# Point mutations in a minibinder against a LysR family regulator

The target is a bacterial LysR family transcriptional regulator.

Target sequence: MLDDLRALVEFAHAGSIAGAADRLFRTPSAITRQVQRLEAALGAELLDRSVKPPRLNSLGSKVLEQARDLLQRTEALKSLTSSDAEPHGLLRIGLAHALAEGTLIEPIQALTEKYPKVRLRLSSELTGELIHRLLAGELDVAAVLLPEGKTAPPPLLTNIIASDRMEIVQGAAGNYDQKDVVLVTHSANGS

Starting minibinder sequence: SLSLLEIATLLVDLIVDLKAYKRARRRGDRRGMRRAIRELRRRARKLSREFREVVDEFWEAIERR

The predicted pose of the binder on its target:
């Protein structure tokens, strides 16, 4: 079942069976069988096969969220029993455009040199899209800009990391826009 | 895992403080530059000694540029 959950997760990420197969070093037919086994074990269809290419249905999106949580907790168990304490795994991070503008080379180099077994997947989108993708289970964590006092909708958890003061100087009297840099995760993922 | 969440937090902290540092540098604000470095180091202490080493190496590289 864990391998079948992983096939579902990679299908959702890649957007296709072929893409998931490439990422997992499997054949497309193997990925198809893994997803079908997962559907049989759960007693429900997770893909809408009436369209080409197939996509997750509503239940499939909910299962995907839980699958990501389970896989992440499984990795946490492995790290407790591993003689290798080195961090490892895939980390999908969404960044609000304002945070992704400018150079990310130095932060990324610092982390990849120290933690070479951690794979970082970074994307940049509008805050609303990041929240949506977190809820859909397509991201593990997002860094967003929220107006002071605002939080992400349940079940997401928020941690304020920094307060940023934006200065608006173009053609106007100096205006300040107070926003929080907020790390947003699922409650099950925060463990 | 907890370790992966800590790495995500550290990455975001590095990004935020680097942007604050670069804004301060453009203004010639030496106090702001030192504040950005101090803030990242303070937050990194809460994560682990290992993350503090990453932060220190990061700032050494930035200051050499």
């Amino acid at each position: 079942m864990l391998d079948d959950l992983r096939a579902l997760v990679e299908f959702a990420h890649a957007g296709s069976i072929a893409g998931a197969a490439d990422r997992l070093f499997r054949t497309p037919s193997a990925i198809t069988r893994q997803v079908q086994r997962l559907e049989a074990a759960l007693g429900a269809e997770l893909l809408d096969r009436s369209v080409k290419p197939p996509r997750l249905n509503s239940l499939g999106s909910k299962v995907l969220e839980q699958a990501r949580d389970l896989l992440q907790r499984t990795e946490a168990l492995k790290s407790l029993t591993s003689s290798d304490a080195e961090p490892h795994g895939l980390l999908r991070i969404g960044l609000a455009h304002a945070l992704a503008e400018g150079t990310l080379i130095e932060p990324i180099q610092a982390l990849t040199e120290k933690y070479p077994k951690v794979r970082l997947r970074l994307s940049s989108e509008l805050t609303g899209e990041l929240i949506h993708r977190l809820l859909a289970g397509e991201l593990d964590v997002a860094a967003v800009l929220l107006p002071e006092g605002k939080t992400a909708p349940p079940p997401l958890l928020t941690n304020i990391i920094a307060s940023d003061r934006m200065e608006i100087v173009q053609g106007a009297a100096g205006n300040y826009d107070q926003k929080d840099v907020v790390l947003v995760t699922h409650s099950a993922n925060g463990s | 895992s907890l370790s992966l969440l800590e790495i995500a937090t550290l990455l975001v902290d590095l990004i935020v403080d680097l942007k604050a540092y670069k804004r301060a540098r453009r203004r010639g604000d030496r106090r702001g530059m030192r504040r950005a470095i101090r803030e990242l180091r303070r937050r990194a202490r809460k994560l682990s000694r290992e993350f503090r080493e990453v932060v220190d190496e990061f700032w050494e590289a930035i200051e050499r540029r």

All structures and outcomes here are computed predictions of interface quality, and none has been tested by experiment.

## Helix 1 and its neighbouring segments

Round 1 introduces L40H in the binder's second helix, where Leu40 makes no lasting contact with the target. The variant is superior by the score and becomes the baseline. His40 also stays clear of the target, although binder Ala8 now meets target Leu91. The benefit may come indirectly, through the seating of helix 1, but the contacts do not establish this.

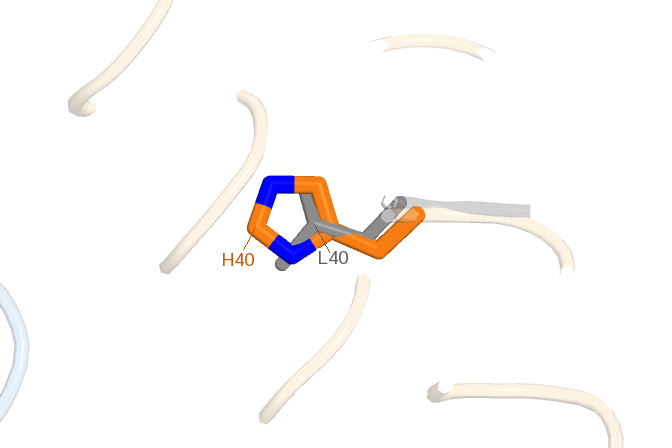
L40H, with the old side chain gray and the new one orange; target residues, blue in the close-ups, are too distant to be drawn here. Here and below, any dashes link polar atoms that lie close in one sampled model; only those that persist from model to model count as bonds in the text.

In round 2, I15V removes one carbon from binder Ile15, a helix 1 residue that rests against target Leu104 and Pro107. By the score, the result is far inferior to the baseline, and isoleucine stays. The binder can no longer be placed reliably on the target. Valine is also hydrophobic and branched, so the likely problem is that it is too short to fill this site.

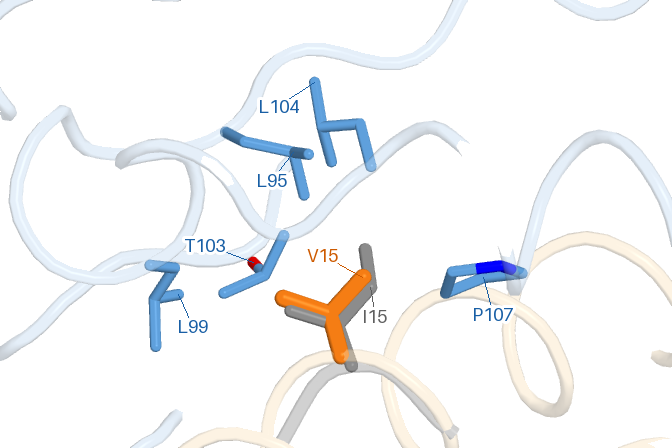
I15V among target Leu95, Leu99, Thr103, Leu104 and Pro107.

Round 3 tests R23Q in helix 1, where binder Arg23 forms salt bridges with target Asp164 and Glu167. This mutation is far inferior by the score and is discarded. No dependable arrangement of the complex emerges. Glutamine can form hydrogen bonds but lacks a charge, which suggests that attraction to these acidic residues helps orient this baseline.

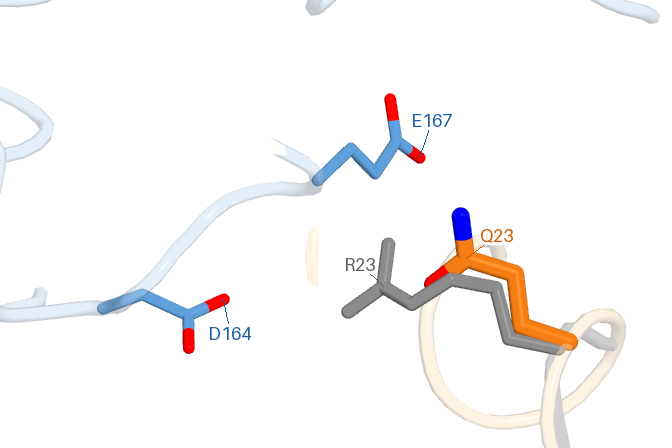
R23Q, overlaid on the earlier design's pose, with target Asp164 and Glu167.

L11K, in round 4, replaces binder Leu11, which lies against Pro107 and Leu111 of a target helix. The score marks the variant as far inferior, so leucine is retained. The prediction leaves the binder's position uncertain, probably because lysine would bury a charge among nonpolar side chains.

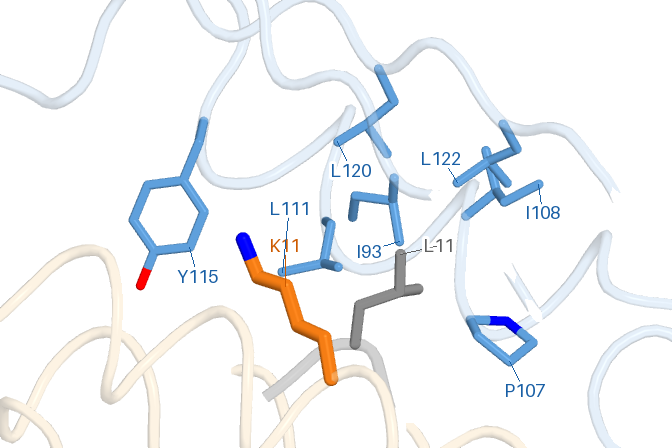
L11K, overlaid on the earlier design's pose, with target residues including Pro107, Leu111 and Leu122.

Round 5 makes L2N in the binder's N-terminal loop, where Leu2 touches target Tyr115. Variant and baseline are comparable by the score, and the baseline stands. Asn2 has no persistent partner on the target, while binder Glu50 gains a contact with target Lys114. The leucine contact appears to be peripheral or easily compensated.

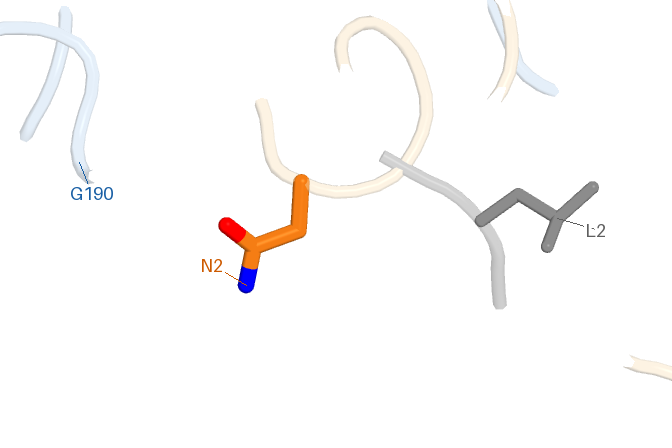
L2N, with the old binder overlaid on the new pose and target Gly190 drawn.

Round 6 applies I7E to helix 1, where binder Ile7 nestles among target Pro87, Leu111 and Tyr115. The design is far inferior by the score and is set aside. It yields no trustworthy model of the complex. As at binder position 11, the likely cost is stripping water from a charged group to fit it into a largely hydrophobic site.

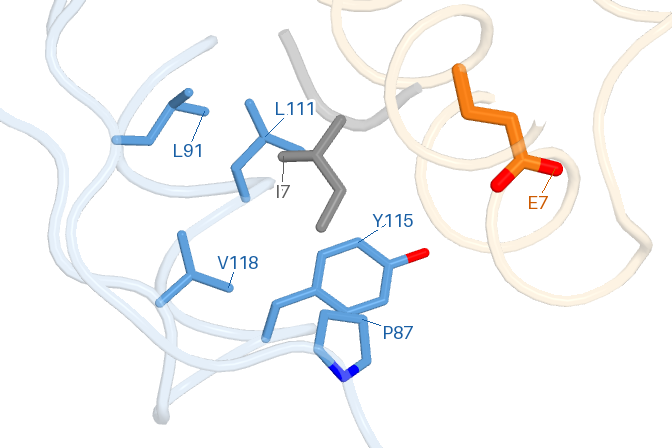
I7E, overlaid on the earlier design's pose, with target Pro87, Leu91, Leu111, Tyr115 and Val118.

## Helix 3 and the loop leading into it

The mutation in round 7 is L47H, in the loop between binder helices 2 and 3, where Leu47 does not consistently reach the target. By the score this variant is far superior, and the baseline now carries both L40H and L47H. His47 does not engage the target either, but contacts shift elsewhere. Binder Ser1 gains a hydrogen bond to the backbone of target Ala85, and binder Ile7 and Ala8 reach target Leu91 and Ile93, respectively. Meanwhile, binder Ile7 leaves target Leu111, binder Val54 leaves target Tyr115, and binder Glu53 loses its salt bridge to target Lys114. The altered loop may let helix 1 settle closer to the target's strands.

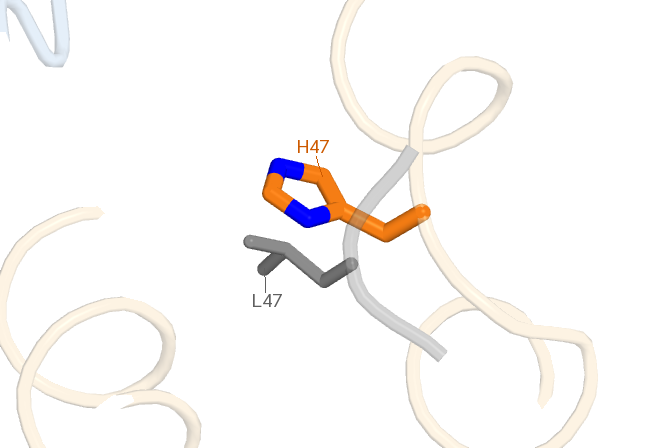
L47H, with no target residue near enough to be drawn.

Round 8 examines A61S at binder Ala61, a helix 3 residue with no regular target partner. The score is essentially unchanged, and the mutation is not adopted. Ser61 likewise stays out of the interface, which may explain why its hydroxyl is tolerated. Binder Arg23 loses a backbone hydrogen bond and close packing with target Glu167, at no evident cost.

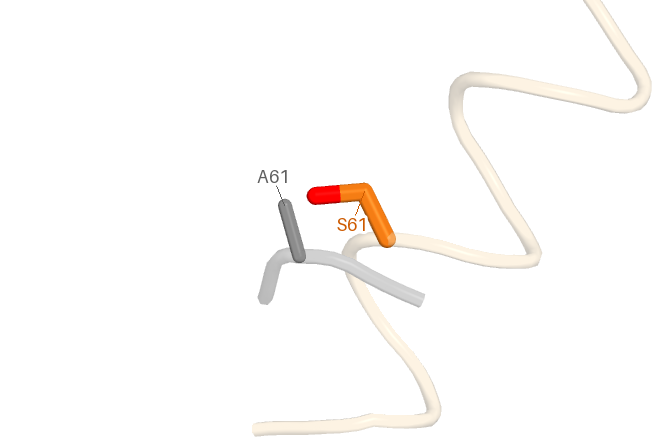
A61S, with no target residue within drawing range.

## Along the binding face of helix 1

In round 9, L18E replaces binder Leu18, which leans on target Glu106 and Pro107. The variant is inferior by the score, and leucine remains. Glu18 still touches target Pro107 but brings a negative charge close to target Glu106, making repulsion a plausible cause. Other contacts also move: binder Arg43 gains a hydrogen bond to the backbone of target Ile161, for example, while binder Leu10 parts from target Leu111.

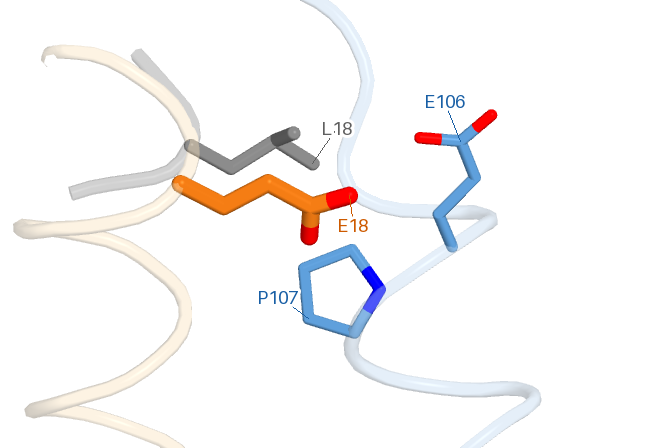
L18E beside target Glu106 and Pro107.

Round 10 brings L4N to the start of helix 1, where binder Leu4 contacts Val118 in a target strand. Judged by the score, it is inferior to the baseline and is dropped. Asn4 touches target Leu91 instead. Binder Ile7 loses target Tyr115, binder Leu14 loses target Leu111, and binder Lys19 gives up its hydrogen bond to target Ala98. A smaller, polar side chain seems to anchor this end poorly, with effects along the helix.

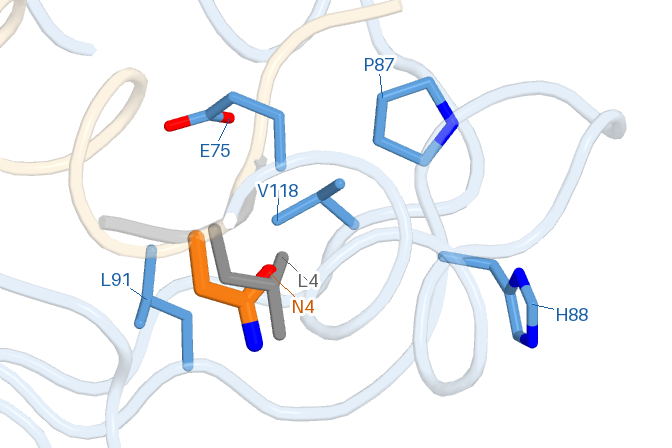
L4N with target Glu75, Pro87, His88, Leu91 and Val118.

L5I, in round 11, alters binder Leu5, which sits against target Ser191 in the baseline. The two designs are about level by the score, so the baseline is kept. Ile5 preserves that contact and adds target Thr185, while binder Arg23 picks up target Ile168. Either hydrophobic isomer apparently suits the site, and the added contacts bring no clear advantage.

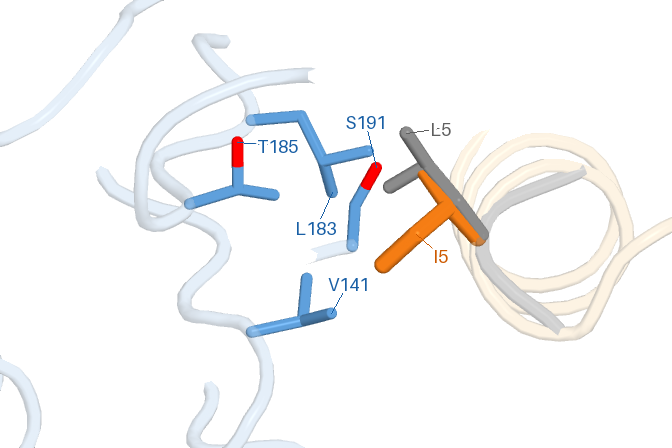
L5I near target Val141, Leu183, Thr185 and Ser191.

Round 12 tests K22Y at binder Lys22, which touches target Thr103 and forms a salt bridge with target Glu106. The variant is neither superior nor inferior by the score and is not carried forward. Tyr22 keeps the Thr103 contact and hydrogen-bonds to Glu106. Binder Arg65 gains a salt bridge to that same glutamate, while binder Arg23 loses contacts with target Glu167. The new interactions with target Glu106 may offset the missing lysine charge.

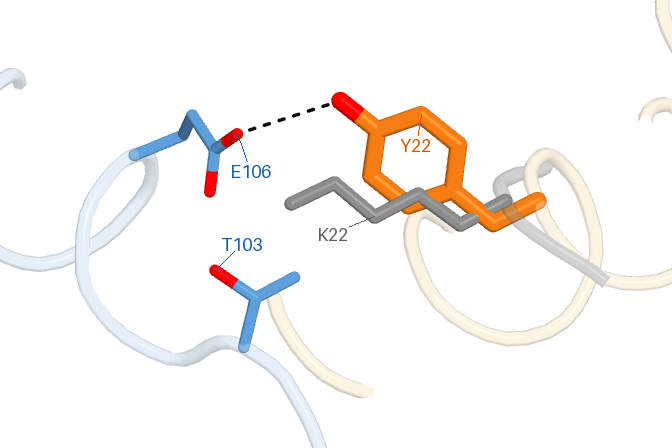
K22Y next to target Thr103 and Glu106.

In round 13, K19A truncates binder Lys19, which hydrogen-bonds to the backbone of target Ala98 and Glu101. The score hardly distinguishes the variant from the baseline, which stays in place. Ala19 only grazes target Thr103, and the salt bridge from binder Arg65 to target Glu106 appears again. The lysine's hydrogen bonds may add little over those that water would supply, or the salt bridge may compensate.

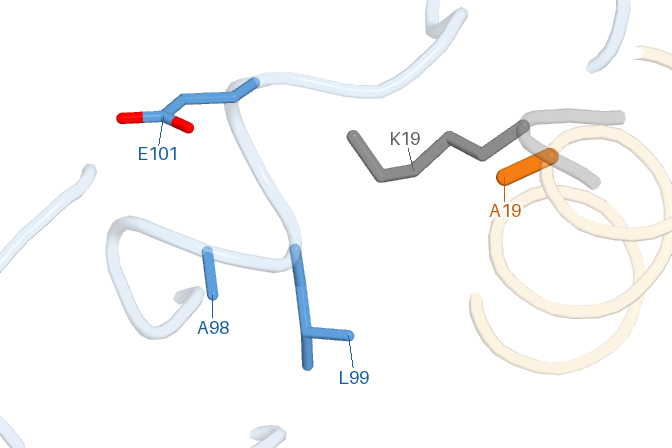
K19A with target Ala98, Leu99 and Glu101.

Round 14 introduces D17S at binder Asp17, a helix 1 residue without a sustained target contact. This design is superior by the score, and D17S joins the two histidines in the baseline. Ser17 also remains outside the interface. Binder Asp13 now touches target Ile161 and binder Arg65 pairs with target Glu106, while binder Arg23 loses its hydrogen bond to the backbone of target Glu167. Removing a negative charge may help near an acidic surface, though the contacts leave the cause unresolved: the Arg65 salt bridge also appears in rounds 12 and 13 without a net gain.

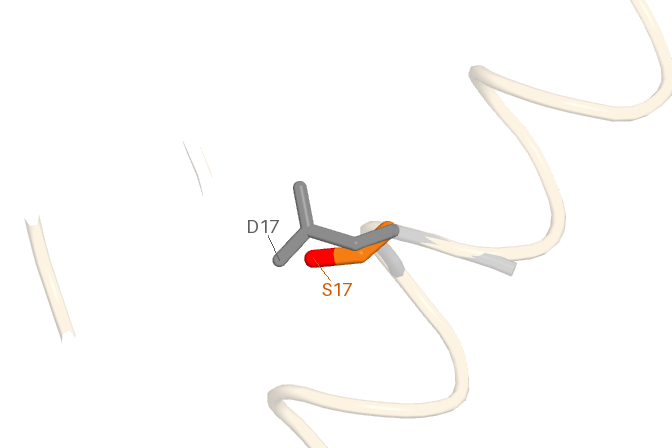
D17S, with no target residue close enough to appear.

## Where helix 3 meets the target

Round 15 places V54Y in helix 3, where binder Val54 rests against target Lys114. The mutation proves inferior by the score, and valine is kept. Tyr54 touches target Ala110 and Lys114 and hydrogen-bonds to the backbone of target Ala110 and Leu111. Binder Ile7 regains target Leu111, but binder Leu14, Glu50 and Phe58 lose their packing against target Leu111, Tyr115 and Glu106, respectively. The bulky ring probably makes its own contacts at the expense of its neighbours' fit.

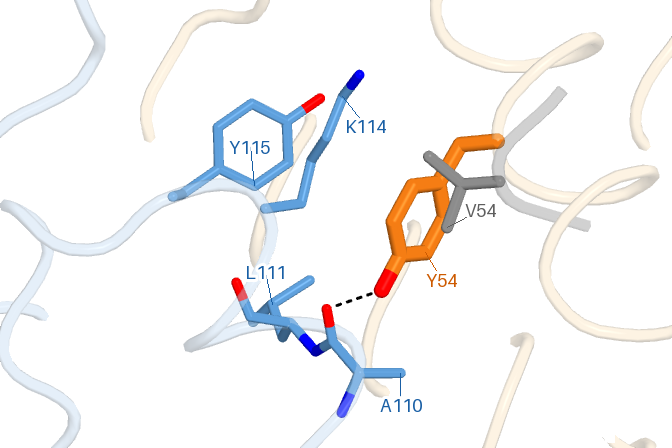
V54Y with target Ala110, Leu111, Lys114 and Tyr115.

## The interface as a whole

The best design carries D17S, L40H and L47H. It is far superior to the starting design by the score, and its interface is predicted with confidence.

Final minibinder sequence: SLSLLEIATLLVDLIVSLKAYKRARRRGDRRGMRRAIREHRRRARKHSREFREVVDEFWEAIERR

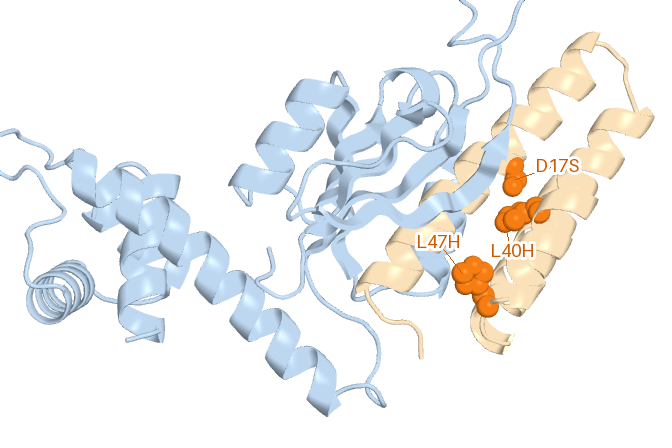
The whole final complex, with the target pale blue, the binder pale orange and the side chains that differ from the start as orange spheres.

The predictions favor a binder whose first helix presents a continuous hydrophobic face. Binder Ile7, Leu11 and Ile15 appear central, together covering target Pro87, Leu91, Leu104, Pro107, Leu111 and Tyr115, with binder Leu4 and Leu18 flanking them. Binder Ala8 and Val12 meet the target's strands, and binder Phe58 lies over target Pro107 and Ala110, although no mutation probes these three.

Around this core, the predictions favor positive or hydrogen-bonding side chains near target Glu106, as at binder positions 22 and 65. Arginine is strongly preferred to glutamine at binder position 23 in an early baseline, though it is not among the final design's contacts. Binder positions 2, 5, 19 and 61 tolerate the substitutions tried. All three retained mutations place polar residues outside the direct interface, so such positions merit exploration.

The changes that the predictions disfavor are a charge at binder position 7 or 11, a shorter side chain at 15, a small polar residue at 4, an acid at 18 facing target Glu106, and a bulky ring in place of the compact valine at 54.